Engineer: The target is a DUF1330 domain-containing protein with this sequence: MACGYYVVELDVKHPEMMPRYRELIGPTLATFEGDVLAASENITHLEGEPAPLSRAVIIRFPSAEQAVAWFRSDDYAEALSIRDKACISRSYVVEGM

The starting design is an 88-residue minibinder: MTEEEKKRVLRIIRETVKGEPNAYIFRKEPNAFYISVPGKIVVVVALENGKIKIFVFPLDENGNVKRIDEYEWTLREFKYSIAFILFV

Predicted complex (target, then binder):
């Protein structure tokens, strides 16, 4: 079974917007079966530039296609818009083995 | 909410905080679970209608509550959301 992993690093610039983002993302994760495996500010930088942002989140989906579909979905669009205003973010999807 | 569903809620919380030394349940009541994580207190309440109410109390440097954030979710939504609420 090849799961998909959504990996995001983020810095929160407008924390007052985050309660609304948290409210909106939950139902979208339930719909697309996004299972949070990691969410932490406890990051050890080992190598490479640029250094990680302050927080990392890893969400497992049933497939890489499902992870991308979630990110691009109408369901997630409002939450993503808020996150983009509230945070500096870097993210990508990795296909599992 | 049934007793089996409440046990599932507790199991989900326990699994979510497992391995996180600064995240733990510090109080349990028949319909509510109280969780401490860095920077906030979270109370998870199993409602009679089968939904789950979540209260988040962000804390300032002195331990005072800054505000109260509230969420209400189905058990399925809760399962997929709780780690995000606790740690993001």
């Amino acid at each position: 079974m090849a799961c998909g992993y959504y990996v995001v690093e983020l810095d929160v610039k407008h924390p007052e917007m985050m309660p609304r983002y948290r409210e909106l993302i939950g139902p979208t994760l339930a719909t697309f079966e996004g299972d949070v495996l990691a969410a932490s500010e406890n990051i050890t930088h080992l190598e490479g530039e640029p250094a990680p942002l302050s927080r990392a989140v890893i969400i497992r989906f049933p497939s890489a296609e499902q992870a991308v579909a979630w990110f691009r979905s109408d369901d997630y669009a409002e939450a993503l818009s808020i996150r983009d205003k509230a945070c500096i973010s870097r993210s990508y999807v990795v296909e599992g083995m | 909410m049934t007793e089996e569903e409440k046990k599932r809620v507790l199991r989900i919380i326990r699994e979510t905080v497992k391995g996180e030394p600064n995240a733990y349940i510090f109080r349990k009541e028949p319909n509510a679970f109280y969780i401490s994580v860095p920077g906030k207190i979270v109370v998870v309440v199993a409602l009679e209608n089968g939904k789950i109410k979540i209260f988040v109390f962000p804390l300032d440097e002195n331990g005072n509550v800054k505000r109260i954030d509230e969420y209400e979710w189905t058990l399925r939504e809760f399962k997929y959301s709780i780690a995000f609420i606790l740690f993001v």

How does it sit?

Analyst: The structures and binding effects discussed here are all computed rather than measured. The binder lays its second helix and fifth strand against a target helix and the neighbouring strands. From the binder's strand, Asp69, Tyr71 and Trp73 cover target Pro19, Arg22, Glu23 and Pro27. From its helix, Tyr80 rests around target Leu29 and Ala30, while Phe84 meets target Tyr21, Arg22 and Ile25. The backbone of its last residue, Val88, hydrogen-bonds to target Arg22 and Arg55.

Engineer: The first step changes the binder's tyrosine 80 to histidine and serine 81 to valine. Is that a stronger binder or a weaker one?

Analyst: A weaker one, by prediction. His80 keeps the tyrosine's packing against target Leu29, Ala30 and Glu33, and replaces packing at target Gly34 and Asp35 with hydrogen bonds. Val81 settles on target Gly26, which serine only grazes. These contacts don't explain the loss, and neither mutation can be blamed alone. The start remains the current lead.

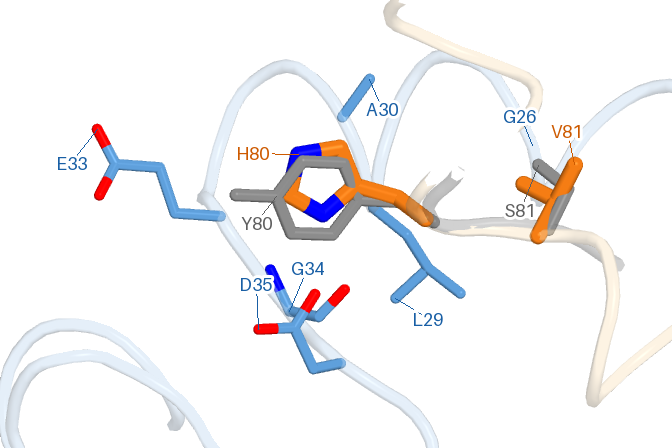
Tyrosine 80 to histidine and serine 81 to valine, with old side chains gray, new ones orange, and target residues including Gly26, Leu29, Gly34 and Asp35 blue. These views use one predicted model apiece and draw its polar contacts as dashes; the text follows the consensus of the predictions, so the two can differ.

Engineer: Is complex formation favoured or disfavoured by lysine 40 to arginine?

Analyst: Favoured in the predictions, so this becomes the current lead. Either side chain puts a positive charge near target Arg22, and the visible differences lie elsewhere. Binder Phe84 gains target Leu29 and Val36, binder Trp73 gains target Glu23, and binder Arg67 no longer sits close to that arginine. Better seating may outweigh losing a salt bridge to target Glu33 and packing at target Asp35.

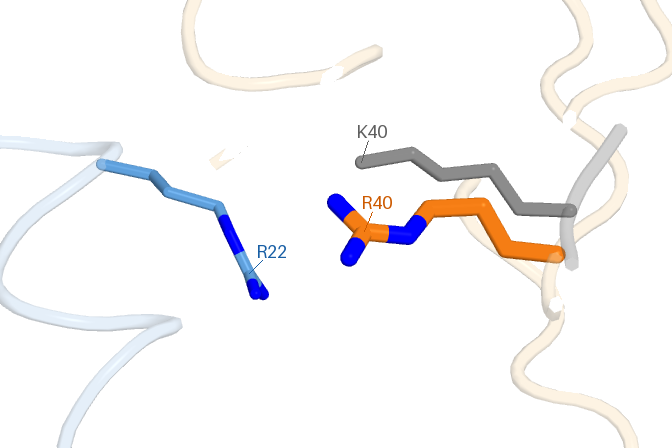
Lysine 40 to arginine, beside target Arg22.

Engineer: True or false: arginine 76 to histidine with valine 88 to tryptophan would outperform the current lead.

Analyst: False, it is predicted to underperform badly. His76 preserves the hydrogen bond to target Ala30's backbone. Trp88 reaches target Leu10, Tyr21 and Val57, but gives up valine's packing and backbone bond with target Arg55. The bulky ring may unseat the binder's tail, though the pair leaves the cause open.

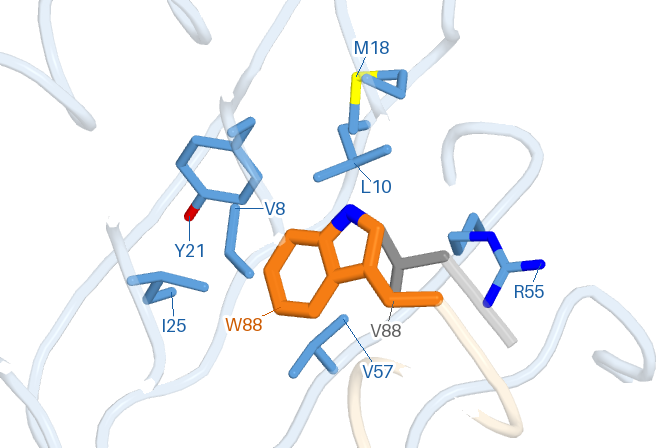
Valine 88 to tryptophan, among target residues including Leu10, Tyr21, Arg55 and Val57.

Engineer: Is lysine 79 to isoleucine favourable or unfavourable for binding?

Analyst: Unfavourable, as modelled. The lysine brushes target Asp35, whereas isoleucine finds no lasting partner. Despite new polar contacts elsewhere, binder Phe84 loses target Leu29 and Val36. Opposite charges attract without close packing, so the lysine may help position the helix.

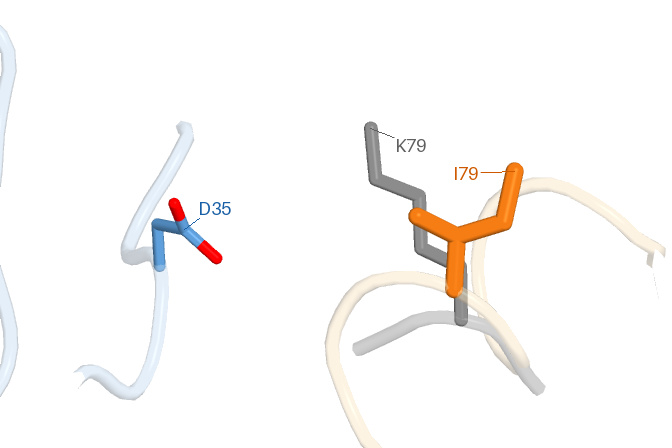
Lysine 79 to isoleucine, near target Asp35.

Engineer: Does glutamate 77 to aspartate with lysine 79 to glutamate bring stronger binding?

Analyst: No, predicted binding weakens. Asp77 rests more fully on target Pro27 than glutamate does, but Glu79 loses the light contact with target Asp35. Repulsion between those two acids would fit the previous step, although the mutations aren't separated here.

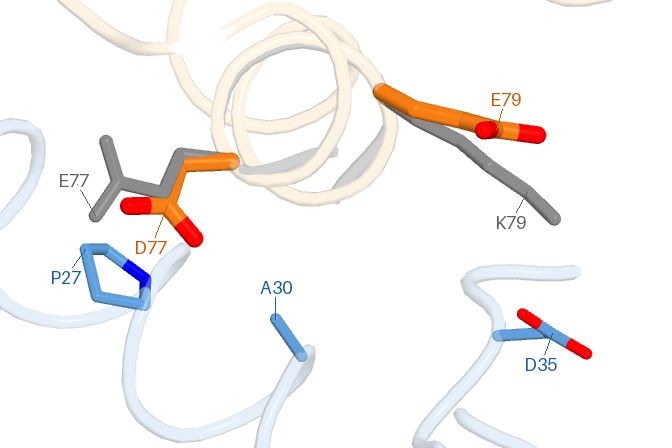
Glutamate 77 to aspartate and lysine 79 to glutamate, with target Pro27, Ala30 and Asp35.

Engineer: Is glutamate 20 to arginine predicted to improve on the current lead?

Analyst: No, it is a predicted setback. In this binder loop, glutamate skims target Ala39 and Ser40, while arginine hydrogen-bonds to that alanine's backbone. Meanwhile, target Arg55 loses its bond to binder Phe87's backbone and its packing with binder Val88. The loop's gain may come at the tail's expense.

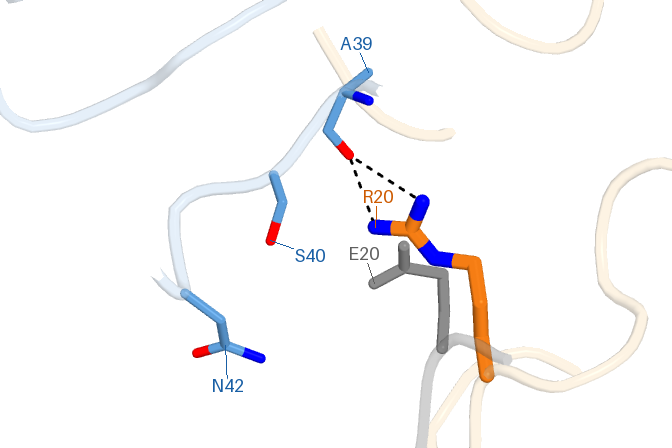
Glutamate 20 to arginine, near target Ala39, Ser40 and Asn42.

Engineer: Which describes glutamate 77 to lysine plus alanine 83 to glutamine, a stronger binder or a weaker one?

Analyst: A far weaker one, by prediction. In the current lead, Glu77 grazes target Pro27 and Ala83 sits against target Val36. The variant has no reliable placement, so its contacts can't be read. Glutamine might crowd the alanine's space, but the charge reversal could also be responsible.

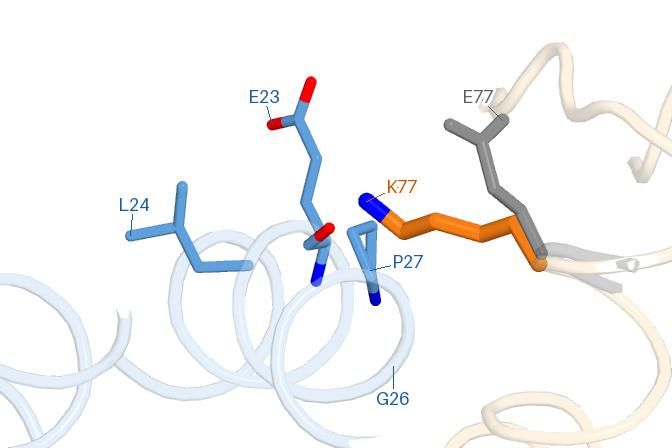
Glutamate 77 to lysine, overlaid on the earlier design's pose near target Glu23, Leu24, Gly26 and Pro27.

Engineer: Does changing the binder's leucine 10 to glutamate favour or disfavour the complex?

Analyst: Neither; computed binding is about the same. This position lies in the binder's first helix, where neither side chain keeps contact with the target, which probably explains the tolerance. The mutation isn't carried forward.

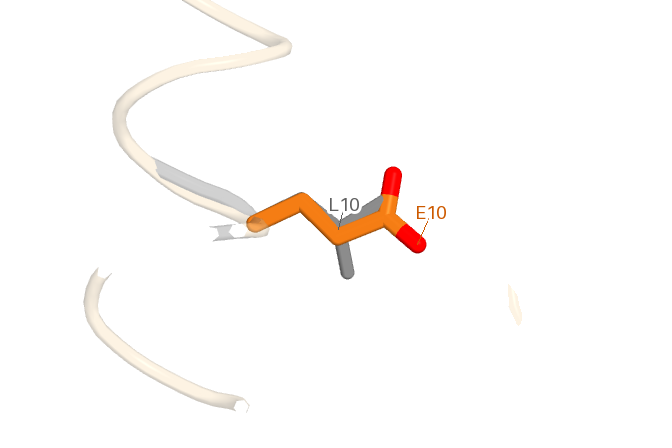
The binder's leucine 10 to glutamate, with no target residue close enough to draw.

Engineer: True or false: tyrosine 80 to phenylalanine would beat the current lead.

Analyst: False, it is expected to bind less well. The ring still meets target Leu29, Ala30, Glu33 and Gly34, but loses target Gly26. Only a hydroxyl is removed, suggesting that a polar group suits this spot, where the target's helix gives way to an acidic stretch.

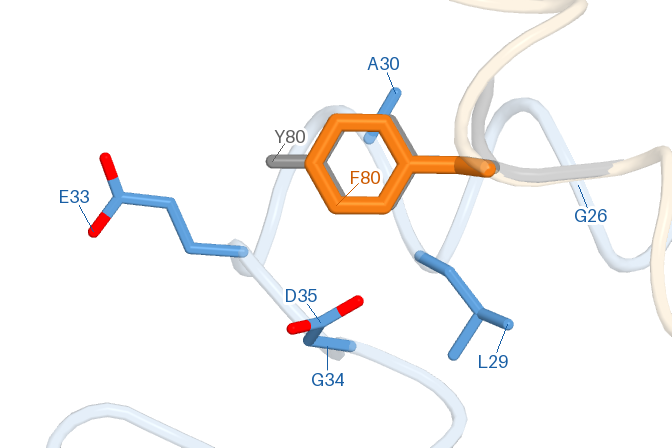
Tyrosine 80 to phenylalanine, with target Gly26, Leu29, Ala30, Glu33, Gly34 and Asp35.

Engineer: Is glutamate 77 to asparagine with tyrosine 80 to isoleucine favourable or unfavourable?

Analyst: Strongly unfavourable for predicted binding. Asn77, like glutamate, only brushes target Pro27. Ile80 retains target Gly26, Leu29 and Ala30 but falls short of target Glu33 and Gly34, and binder Arg76 and Phe87 lose hydrogen bonds. A short, branched side chain may cover this patch poorly, though either mutation could contribute.

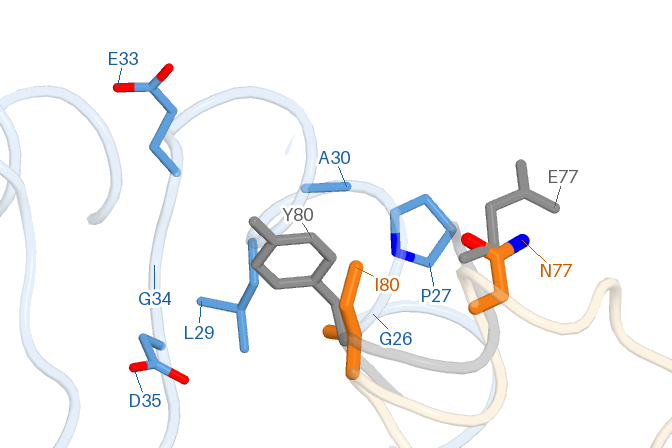
Tyrosine 80 to isoleucine and glutamate 77 to asparagine, with target residues including Pro27, Leu29, Glu33 and Gly34.

Engineer: Does isoleucine 85 to tyrosine strengthen binding?

Analyst: No, modelled binding weakens sharply. Both side chains lie against target Arg22, but with tyrosine that arginine loses its hydrogen bond to binder Val88's backbone. The larger ring may disturb this anchor, and added packing elsewhere apparently doesn't compensate.

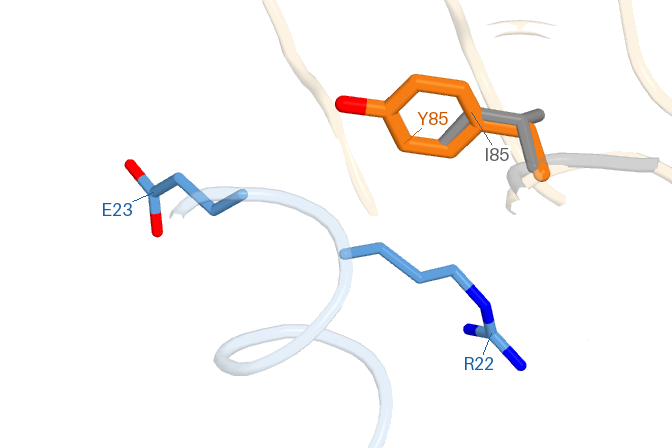
Isoleucine 85 to tyrosine, beside target Arg22 and Glu23.

Engineer: Would tryptophan 73 to glutamine with serine 81 to threonine be an improvement?

Analyst: No, the prediction is a large decline. Trp73 leans on target Glu23, while Gln73 holds no stable contact. Thr81 sits against target Gly26, where serine makes only a glancing touch. Losing the aromatic surface is a plausible cost, but so is branching at binder position 81, which the earlier valine variant shares.

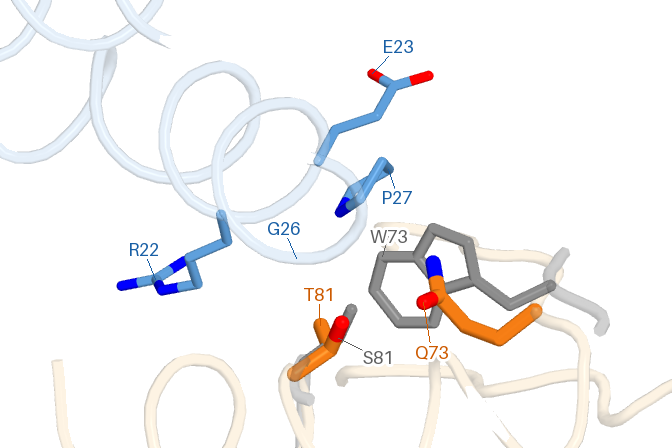
Serine 81 to threonine and tryptophan 73 to glutamine, with target Arg22, Glu23, Gly26 and Pro27.

Engineer: Does isoleucine 85 to aspartate make a stronger binder or a weaker one?

Analyst: A weaker one, as computed. An acid beside target Arg22 sounds attractive, yet aspartate scarcely reaches it. The arginine instead forms a salt bridge with binder Asp69 and a hydrogen bond with binder Tyr71, releasing binder Val88's backbone. Isoleucine's packing may keep it directed toward the tail.

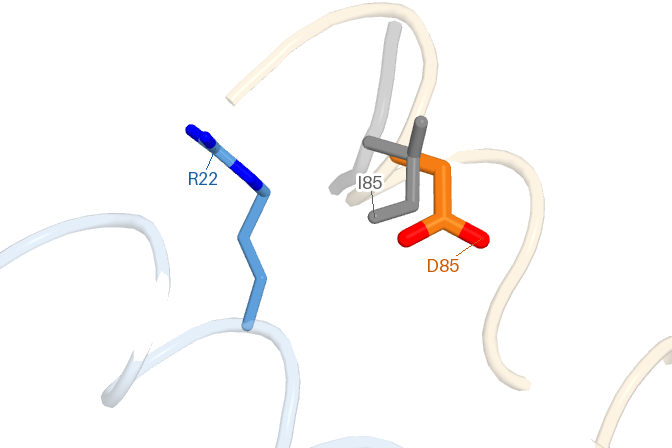
Isoleucine 85 to aspartate, beside target Arg22.

Engineer: Is the complex favoured or disfavoured by tyrosine 71 to glutamine?

Analyst: Heavily disfavoured in the predictions. Tyrosine hydrogen-bonds to target Pro19's backbone and lies across target Arg22 and Glu23. Glutamine keeps only the last contact. The site appears to need a broad ring against those long side chains, together with a well-placed polar tip.

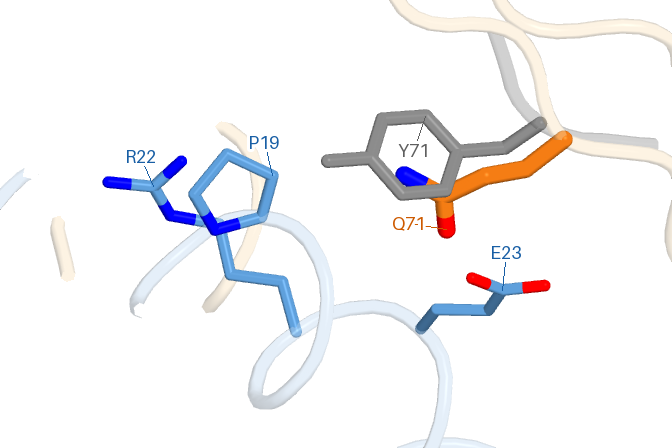
Tyrosine 71 to glutamine, with target Pro19, Arg22 and Glu23.

Engineer: True or false: tryptophan 73 to phenylalanine with tyrosine 80 to histidine would outperform the current lead.

Analyst: True, it is predicted to bind better, and both mutations join Arg40 in the current lead. Phe73 keeps target Glu23 and adds target Pro27. His80 retains target Gly26, Leu29 and Ala30, trading packing at target Glu33 and Gly34 for a hydrogen bond to that glycine's backbone. Smaller rings may fit this helix more snugly, but neither earns separate credit, and His80 also appears in the first step's losing pair.

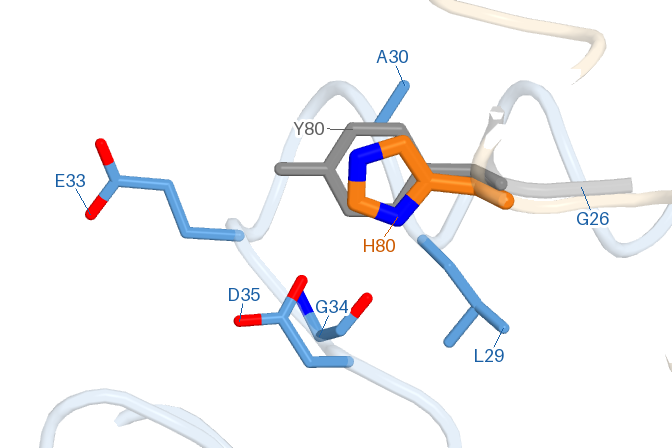
Tyrosine 80 to histidine, with target Gly26, Leu29, Ala30, Glu33, Gly34 and Asp35.

Engineer: Is isoleucine 85 to arginine favourable or unfavourable?

Analyst: Very unfavourable for predicted binding. Isoleucine rests against target Arg22, while the variant can't be placed with confidence. A long, positive side chain there plausibly brings both crowding and repulsion.

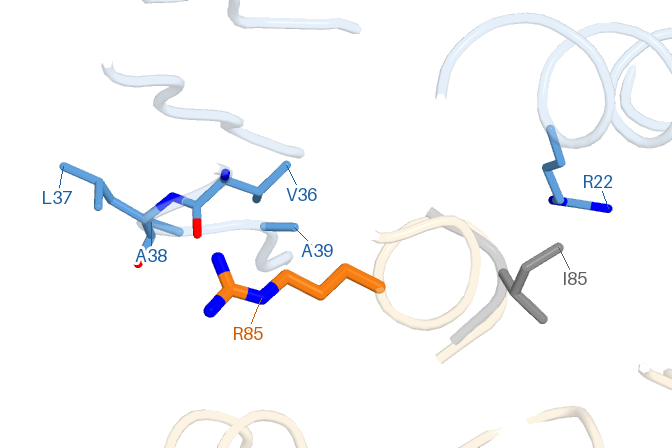
Isoleucine 85 to arginine, overlaid on the earlier design's pose near target Arg22, Val36, Leu37, Ala38 and Ala39.

Engineer: Does arginine 40 to lysine with glutamate 77 to glutamine give stronger binding?

Analyst: No, binding is expected to weaken. Binder position 40 stays positive near target Arg22, and binder position 77 still meets target Pro27, so the contacts offer no explanation. The result agrees with the earlier preference for Arg40, though Gln77 may contribute.

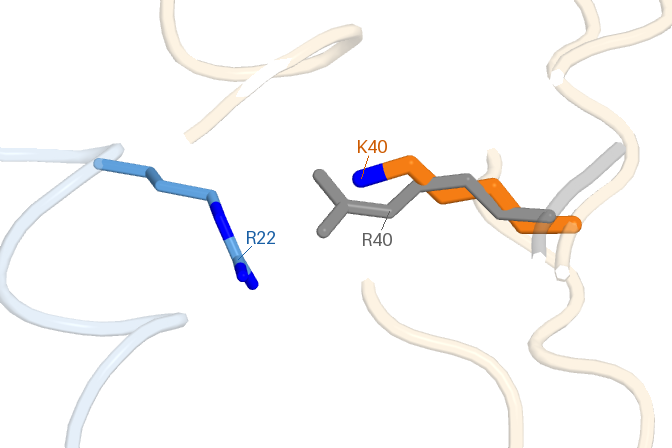
Arginine 40 to lysine, beside target Arg22.

Engineer: Which design is best overall?

Analyst: The one carrying lysine 40 to arginine, tryptophan 73 to phenylalanine and tyrosine 80 to histidine. It is predicted to bind far better than the start, with a confidently modelled interface. Its sequence is: MTEEEKKRVLRIIRETVKGEPNAYIFRKEPNAFYISVPGRIVVVVALENGKIKIFVFPLDENGNVKRIDEYEFTLREFKHSIAFILFV

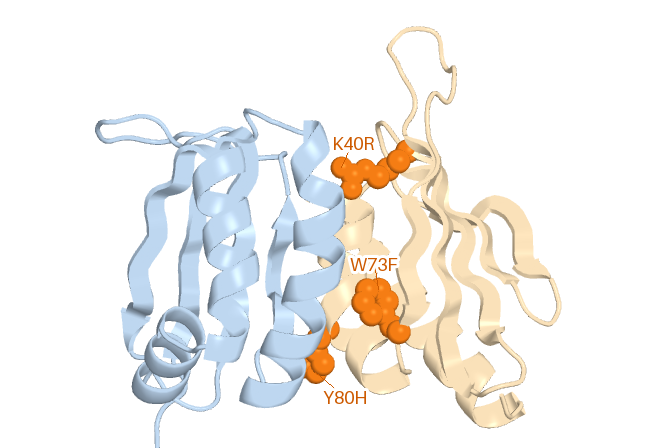
The whole final complex, with the target pale blue, the binder pale orange and side chains that differ from the start as orange spheres.

Engineer: What does this target want from a binder?

Analyst: The predictions favour rings along the target's helix: binder Tyr71 with its hydrogen bond, an aromatic at 73, and a ring with a polar group at 80, best as the Phe73 and His80 pair. Binder Phe84 covers the hydrophobic patch of target Tyr21, Ile25, Leu29, Val36 and Val57, with the binder's small Ala83 alongside. They also favour binder Arg40, Lys79 near target Asp35, Ile85 against target Arg22, and a tail whose backbone bonds to target Arg22 and Arg55.

In the binder, they argue against bulk or charge at 85, glutamine at 71, and removing the positive charge at 79. Branching at 81, larger residues at 83 or 88, dropping the ring at 73 or 80, and replacing Glu77 look risky, though only from paired mutations. New contacts gained while the tail loses its hydrogen bonds consistently accompany weaker predicted binding.